How does a binder grip a helical surface where charged side chains, which are costly to take out of water, lie among small nonpolar residues and a tryptophan? That is the problem posed by this site on a tetratrico peptide repeat group 5 domain-containing protein from Methylobacteriaceae.

Target sequence: MTHLQEALRIFEDLLVAEQPANAGEADAAIWAYLTPFEGLGSQAEALGQMERAVAELDAGSAFMPILLNTLERHRARLSEPSA

The binder is a nanobody, with framework regions supporting the loops CDR1, CDR2 and CDR3. Its starting sequence is: QVQLVESGGGLVQAGGSLRLSCAASGFTISNSVVAWFRRAPGKEREFVAYINNRNGRTEYTDSVKGRFTISRDHAKNTVSLQMNSLRPEDTAVYYCAKFGDSPDDPDQYWGQGTRVTVSA

Structure prediction before any mutation:
Amino acid sequence: MTHLQEALRIFEDLLVAEQPANAGEADAAIWAYLTPFEGLGSQAEALGQMERAVAELDAGSAFMPILLNTLERHRARLSEPSA
Amino acid sequence: QVQLVESGGGLVQAGGSLRLSCAASGFTISNSVVAWFRRAPGKEREFVAYINNRNGRTEYTDSVKGRFTISRDHAKNTVSLQMNSLRPEDTAVYYCAKFGDSPDDPDQYWGQGTRVTVSA
């Protein structure tokens, strides 16, 4: 199973559960997916693949806005100058 | 301040077991997600396991399923990783990390790591 497929499985579970308190799981799963991609460019490309895949998931879930916001925070993080 | 300190690493023969601990201070683990990651020499950091401490839900990377168990101890404010049937490819520095418990807590915190060496 690819790293993206593992993350998507977790997202599907979170979308079904619809619990805002699970926001940390979304964040952990995104970190788990991105960490094998060394360098900001590789992680940004990998995040793009994830973002496109998430767009195919259940938009009706109450958790979807939380997942999308979490992805956006990672997008913003990867766009910042490194410290 | 938030701190995570890993312990329990060491040298072990293949087939052996180790138990890693992640001691948290500056926050209570009860509502957080705590994960283990590892970095082998010359390789990318990779996910090992996490636990949602609020409800006990766990996730594992495929290569450790059935061999590793992540668990929590609210009274000691720790998360542990029981590693059984260790293989040389499990050799790595193991890090624990804390993730926020709400959409408004974007920060993650990482420990300094504990070294695990599995000899053939």

Every structure and binding outcome here is predicted, and none is measured. Residues are numbered sequentially along each chain, not by an antibody scheme. Each change is made to the working design, meaning the best binder so far.

Q: What does Y50N in CDR2 do to the starting design?

A: It is computed to be strongly unfavorable. Binder Y50 hydrogen-bonds to target E25 and rests against E25 and A28, whereas the variant cannot be placed with confidence. Asparagine is probably too short to fill the ring's space.

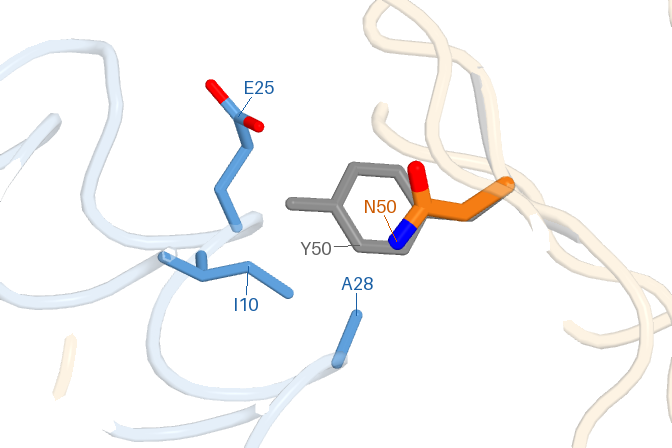
Y50N laid onto the earlier pose, with the old side chain gray, the new one orange and target I10, E25 and A28 blue. Each close-up shows one of several predicted models, with close polar atoms joined by dashes; the text follows the consensus of the predictions, so the two can differ.

Q: How does N52Y, in the same loop, fare?

A: The computed effect is very unfavorable. Binder N52 hydrogen-bonds to target N22 and E25, and tyrosine leaves no reliable pose. A large ring may not fit this polar spot.

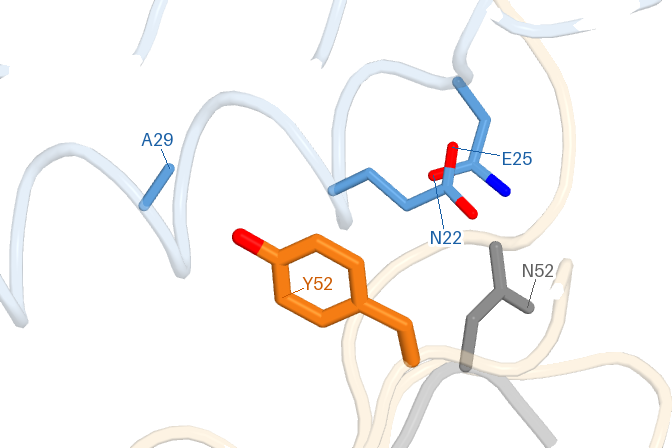
N52Y beside target N22, E25 and A29.

Q: What about N52K?

A: Lysine is computed to be unfavorable, so the starting design stays. A positive charge might seem to suit target E25, yet no dependable arrangement replaces the asparagine's hydrogen bonds. Complementary charge alone is apparently not enough.

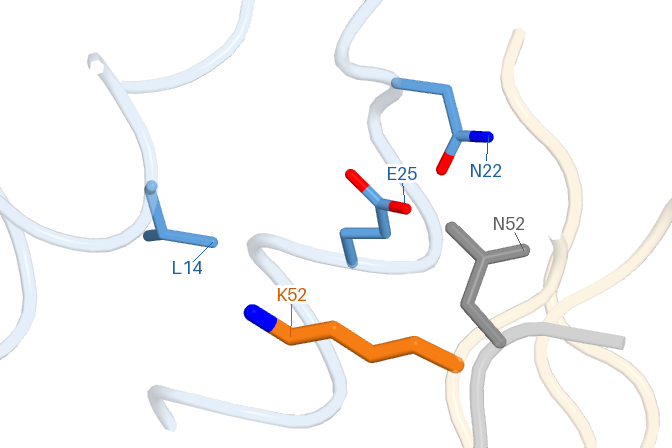
N52K with target L14, N22 and E25.

Q: What follows from Q108P in CDR3?

A: This change is computed to be strongly favorable and enters the working design. Binder Q108 lies against target W31, while the proline has no steady contact in this model, and the salt bridge from binder R39 to target E38 disappears. The contacts do not explain the gain. Proline restricts the backbone and may hold the loop in a useful shape.

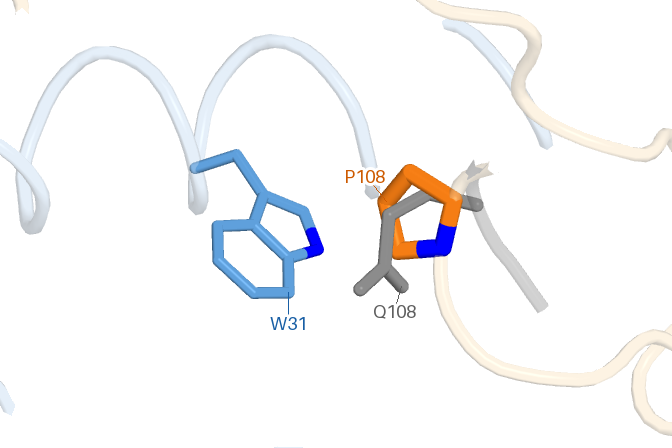
Q108P next to target W31.

Q: With P108 in place, what does D107W in CDR3 do?

A: It is computed to be highly unfavorable. Binder D107 has no steady partner on the target, while tryptophan hydrogen-bonds to target D27 and presses against D27 and A28. However, binder F99 loses target A28 and W31, and binder V33 loses target E25. The new contacts, including some gained elsewhere, seem not to repay a disturbance of the loop.

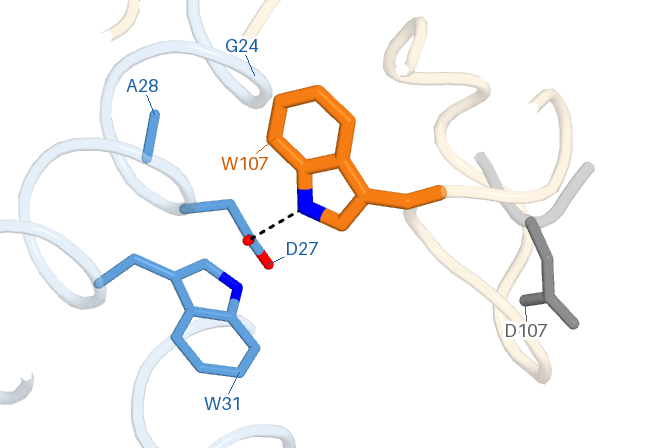
D107W with target G24, D27, A28 and W31, the old binder laid onto the new pose.

Q: How does N52K behave in the design carrying P108?

A: Here it is computed to be unfavorable by a wide margin. The asparagine's hydrogen bonds to target N22 and E25 give way to an uncertain pose, again suggesting that a long, flexible amine cannot stand in for a short amide.

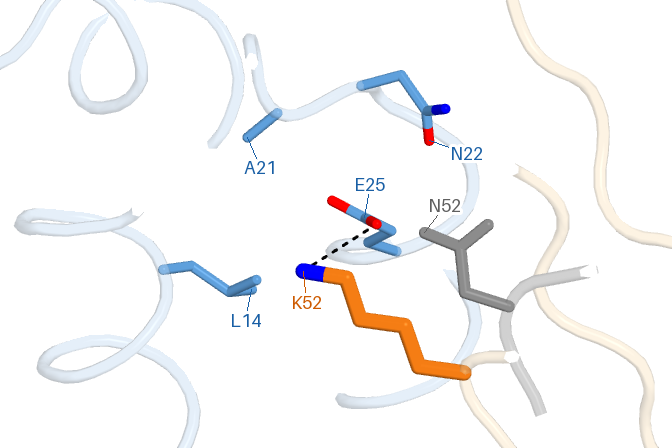
N52K among target L14, A21, N22 and E25.

Q: What is the effect of V33Y in CDR1?

A: The prediction is strongly unfavorable. Binder V33 sits against target G24 and E25, and the tyrosine variant finds no convincing placement. Glycine lets a partner come close to the helix, which may leave room for only a compact side chain.

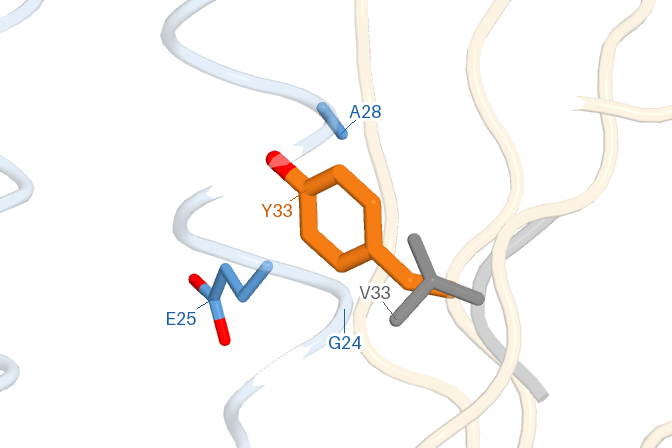
V33Y facing target G24, E25 and A28.

Q: What happens with Y50K?

A: This design is computed to be much less favorable. The tyrosine's contacts with target E25 and A28 are exchanged for a poorly defined complex. Lysine and asparagine both lack the broad, flat ring, which is probably what this position needs.

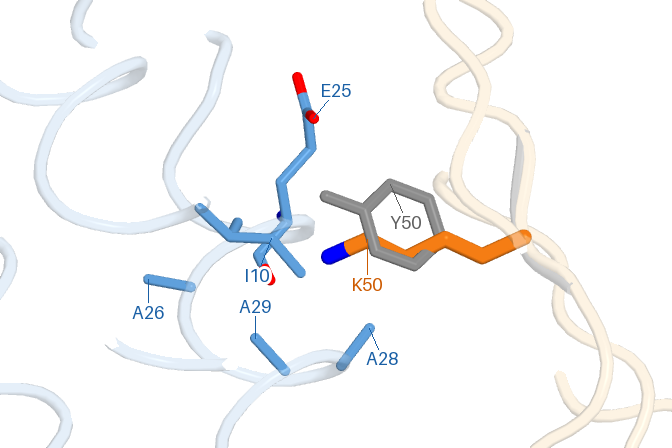
Y50K laid onto the earlier pose, near target I10, E25, A26, A28 and A29.

Q: How does R57K in CDR2 compare with the working design?

A: It is computed to be sharply unfavorable, although the charge is unchanged. Binder R57 lies along target E25 and forms a salt bridge with it, while lysine only grazes target D13. Binder R54 also loses target A21. The reach and forked hydrogen-bonding tip of arginine likely matter here.

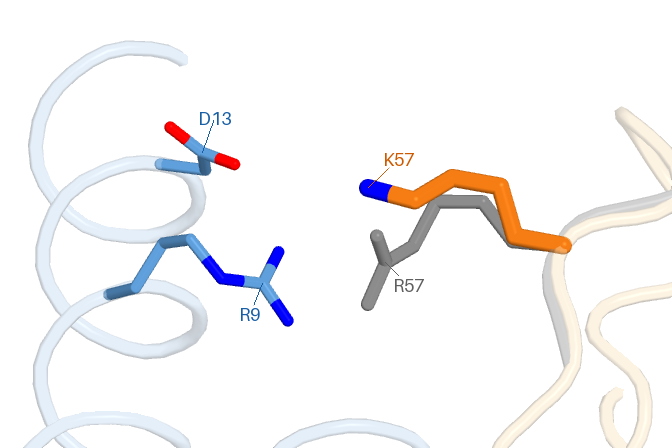
R57K with target R9 and D13, the old binder laid onto the new pose.

Q: What does V33R do?

A: Arginine is computed to be very unfavorable. It could in principle pair with target E25, but valine's fit against target G24 and E25 is replaced by no trustworthy pose. As with tyrosine, size is the likely obstacle.

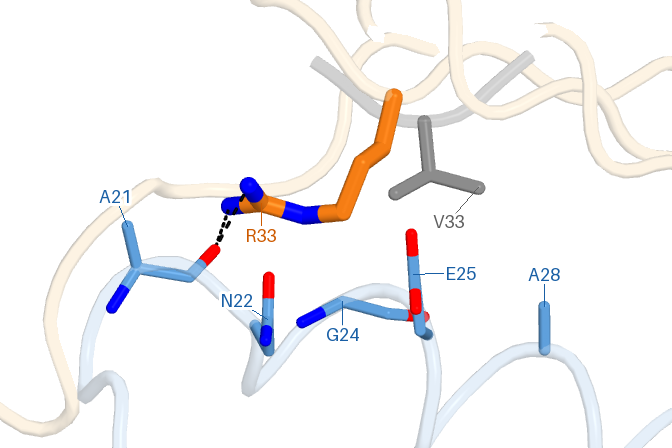
V33R near target A21, N22, G24, E25 and A28.

Q: How does D101S in CDR3 turn out?

A: The change is computed to be unfavorable. Binder D101 brushes target A21, and serine makes similarly faint contact with target P20, A21, A23 and G24. Binder P103 even gains a backbone hydrogen bond to target R73, so the contacts leave the decline unexplained.

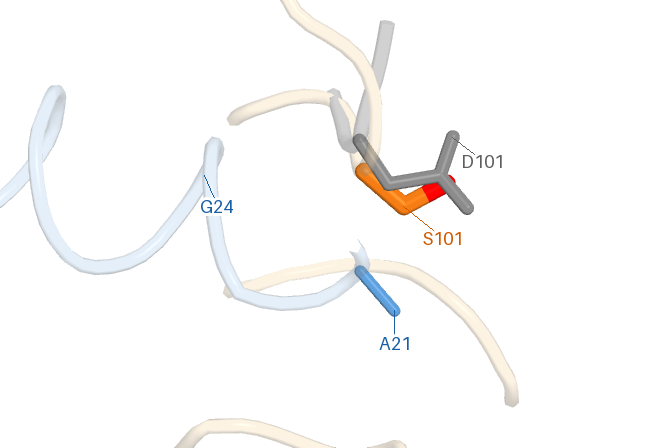
D101S beside target A21 and G24.

Q: What comes of R54I in CDR2?

A: A large unfavorable effect is computed. Binder R54 leans on target A21, whereas isoleucine hardly reaches target Q19 and N22. That small difference does not readily account for the result. Losing a positive charge near an acidic target may contribute.

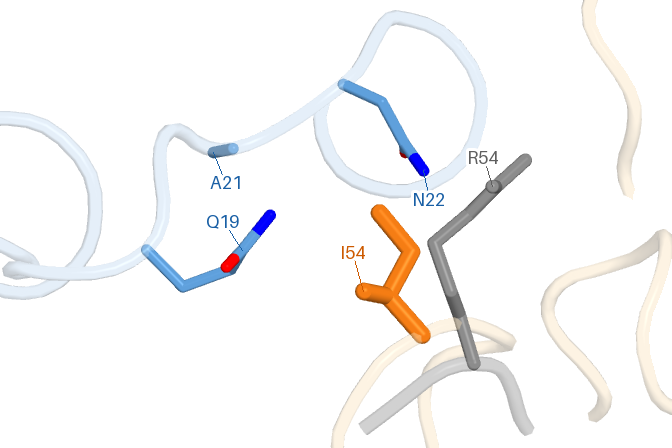
R54I with target Q19, A21 and N22.

Q: What about N55Y, one position along?

A: It is computed to be favorable and joins Q108P in the working design. Binder N55 only skims target N22 and E25, but tyrosine settles against Q19 and P20 in a target loop. Binder R57 gains contact with target L14 and a hydrogen bond to the target Q19 backbone. Binder Y50 gains target I10 while losing its hydrogen bond to target E25, and binder R54 leaves target A21. Aromatic rings pair well with proline, which may underlie the gain.

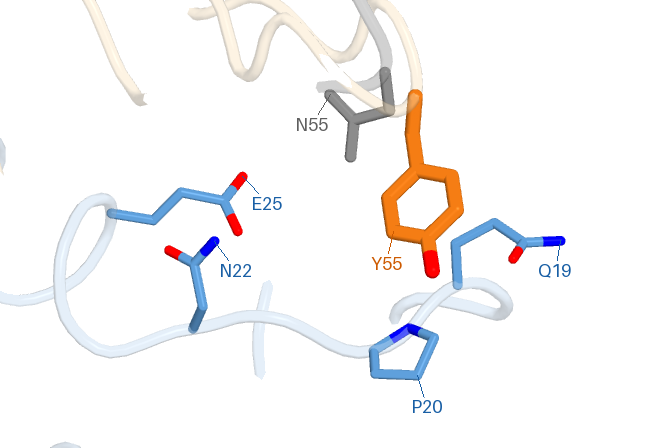
N55Y alongside target Q19, P20, N22 and E25.

Q: With Y55 and P108 in place, what does F99W in CDR3 do?

A: The computed result is unfavorable. Binder F99 spans target G24, D27, A28 and W31. Tryptophan adds a hydrogen bond to target D27 but loses W31, and the pose shifts, with binder F37 leaving target A32 and T35 as binder F47 picks up W31 and T35. The larger ring seems to fit only by moving the binder.

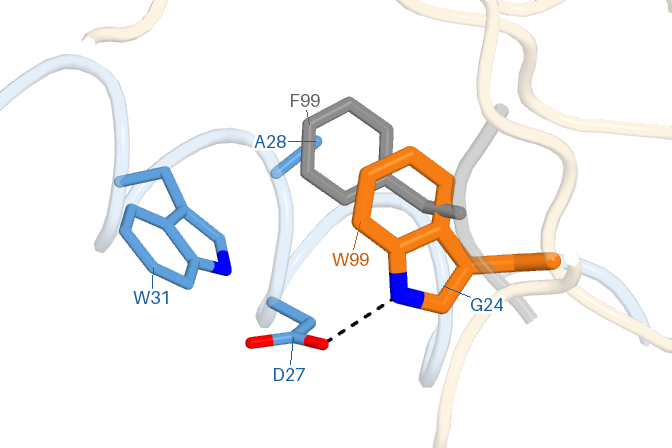
F99W against target G24, D27, A28 and W31.

Q: And F99V?

A: Valine is also computed to be unfavorable. It keeps target D27 and A28 but misses G24 and W31, and binder Y55 loses target P20. A new backbone hydrogen bond from binder G100 to target D27 appears not to compensate. Phenylalanine looks best sized of the three for this patch.

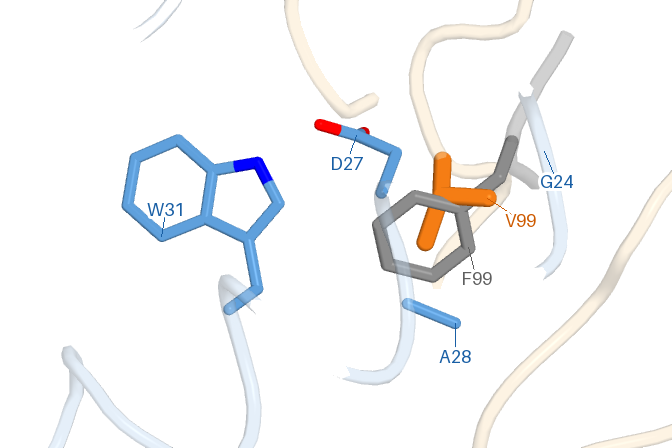
F99V against target G24, D27, A28 and W31.

Q: What is the effect of N52D?

A: It is computed to be strongly unfavorable. Aspartate has nearly the shape of asparagine and still touches target E25, but the hydrogen bond becomes a close meeting of negative charges. Binder R57 also loses its hydrogen bond to the target P20 backbone. Together with tyrosine and lysine, this points to a need for a small, neutral hydrogen-bond donor.

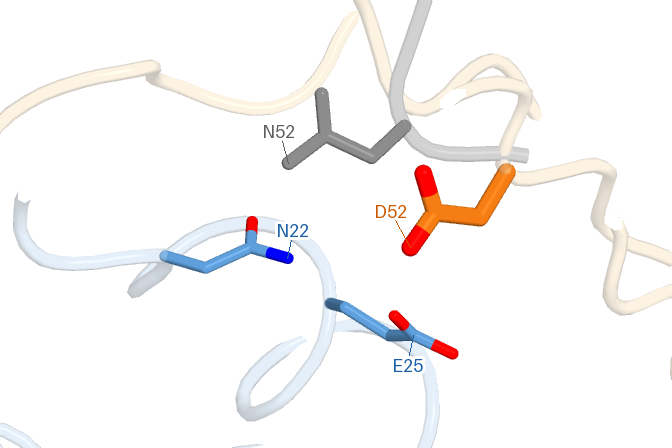
N52D beside target N22 and E25.

Q: How does P106I in CDR3 fare?

A: Isoleucine is computed to be favorable and is added to the working design. Binder P106 scarcely meets target R73, while I106 nestles against target D27, R73, H74 and R77, and its backbone hydrogen-bonds to target W31. Binder P103 also gains target N69, and binder D62 gains target M1. Even charged side chains have nonpolar stretches, and the branched isoleucine probably covers them better than proline can.

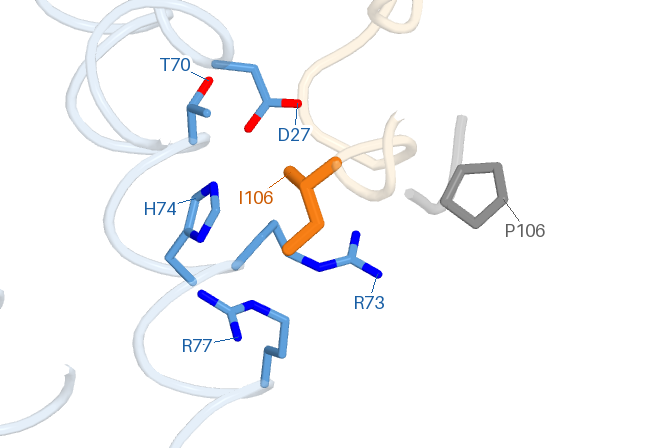
P106I with target D27, T70, R73, H74 and R77, the old binder laid onto the new pose.

Q: What does V33Y do now that Y55 and I106 are present?

A: The change is again computed to be highly unfavorable. This time the tyrosine has a defined place, keeping valine's contacts with target G24 and E25 and hydrogen-bonding to target N22. Although some contacts form elsewhere, binder R45 loses its backbone hydrogen bond to target T35, and binder Y55 loses target P20. Making room for the ring seems to unsettle the wider interface.

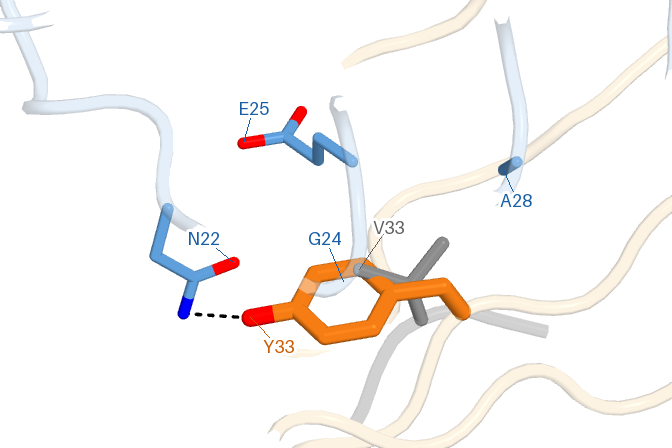
V33Y near target N22, G24, E25 and A28.

Q: What happens with D107Y?

A: It is computed to be far less favorable than the working design. Binder D107 now lightly touches target D27, W31 and R77, while tyrosine holds no steady contact. In CDR2, binder Y50, Y55 and R57 lose target I10, P20 and L14 respectively, though Y50 regains its hydrogen bond to target E25. As with tryptophan, an aromatic ring here may distort a loop shape that aspartate supports.

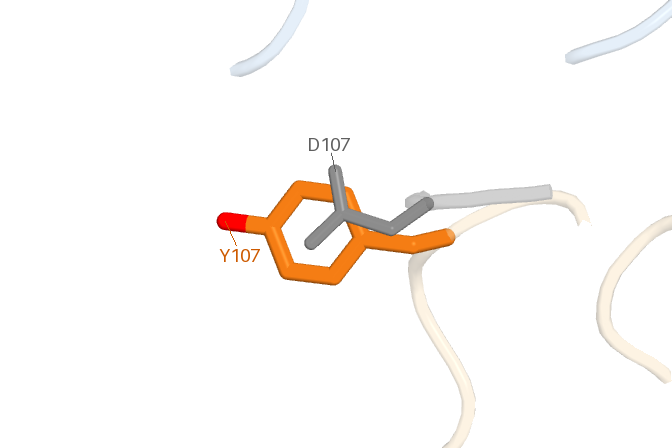
D107Y with the old binder laid onto the new pose and no target residue near enough to draw.

The best design overall carries N55Y, P106I and Q108P. It is computed to be far more favorable than the start, and its interface is predicted with confidence.

Final sequence: QVQLVESGGGLVQAGGSLRLSCAASGFTISNSVVAWFRRAPGKEREFVAYINNRYGRTEYTDSVKGRFTISRDHAKNTVSLQMNSLRPEDTAVYYCAKFGDSPDDIDPYWGQGTRVTVSA

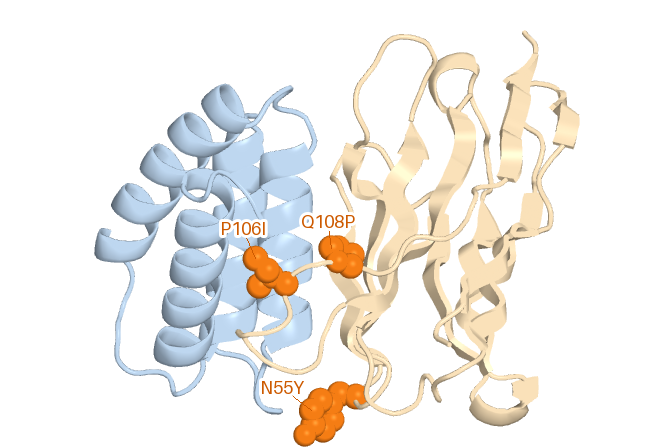
The whole final complex, with the target pale blue, the binder pale orange and the side chains that differ from the start as orange spheres.

What, then, does this target want from a binder? The predictions favor a closely fitted group around target E25: a compact nonpolar residue at binder position 33, an aromatic ring at 50, a short neutral amide at 52 and an arginine at 57 for the salt bridge. Beside them, a tyrosine at 55 extends the interface onto target Q19 and P20.

In CDR3, they favor phenylalanine at 99 to reach from target G24 to W31, a branched hydrophobic residue at 106 against target R73, H74 and R77, and proline at 108, which touches target W31 in the final model. Binder framework residues F37, R45 and F47 cover the stretch from target W31 to T35, though no change tests them. Binder R54, D101 and D107 are best retained despite their sparse contacts.

The predictions disfavor bulky side chains at binder positions 33 and 52, a negative charge facing target E25, lysine in place of Y50 or R57, and aromatic rings at 107. They also warn against gaining a local hydrogen bond at the expense of the fit across the rest of the site.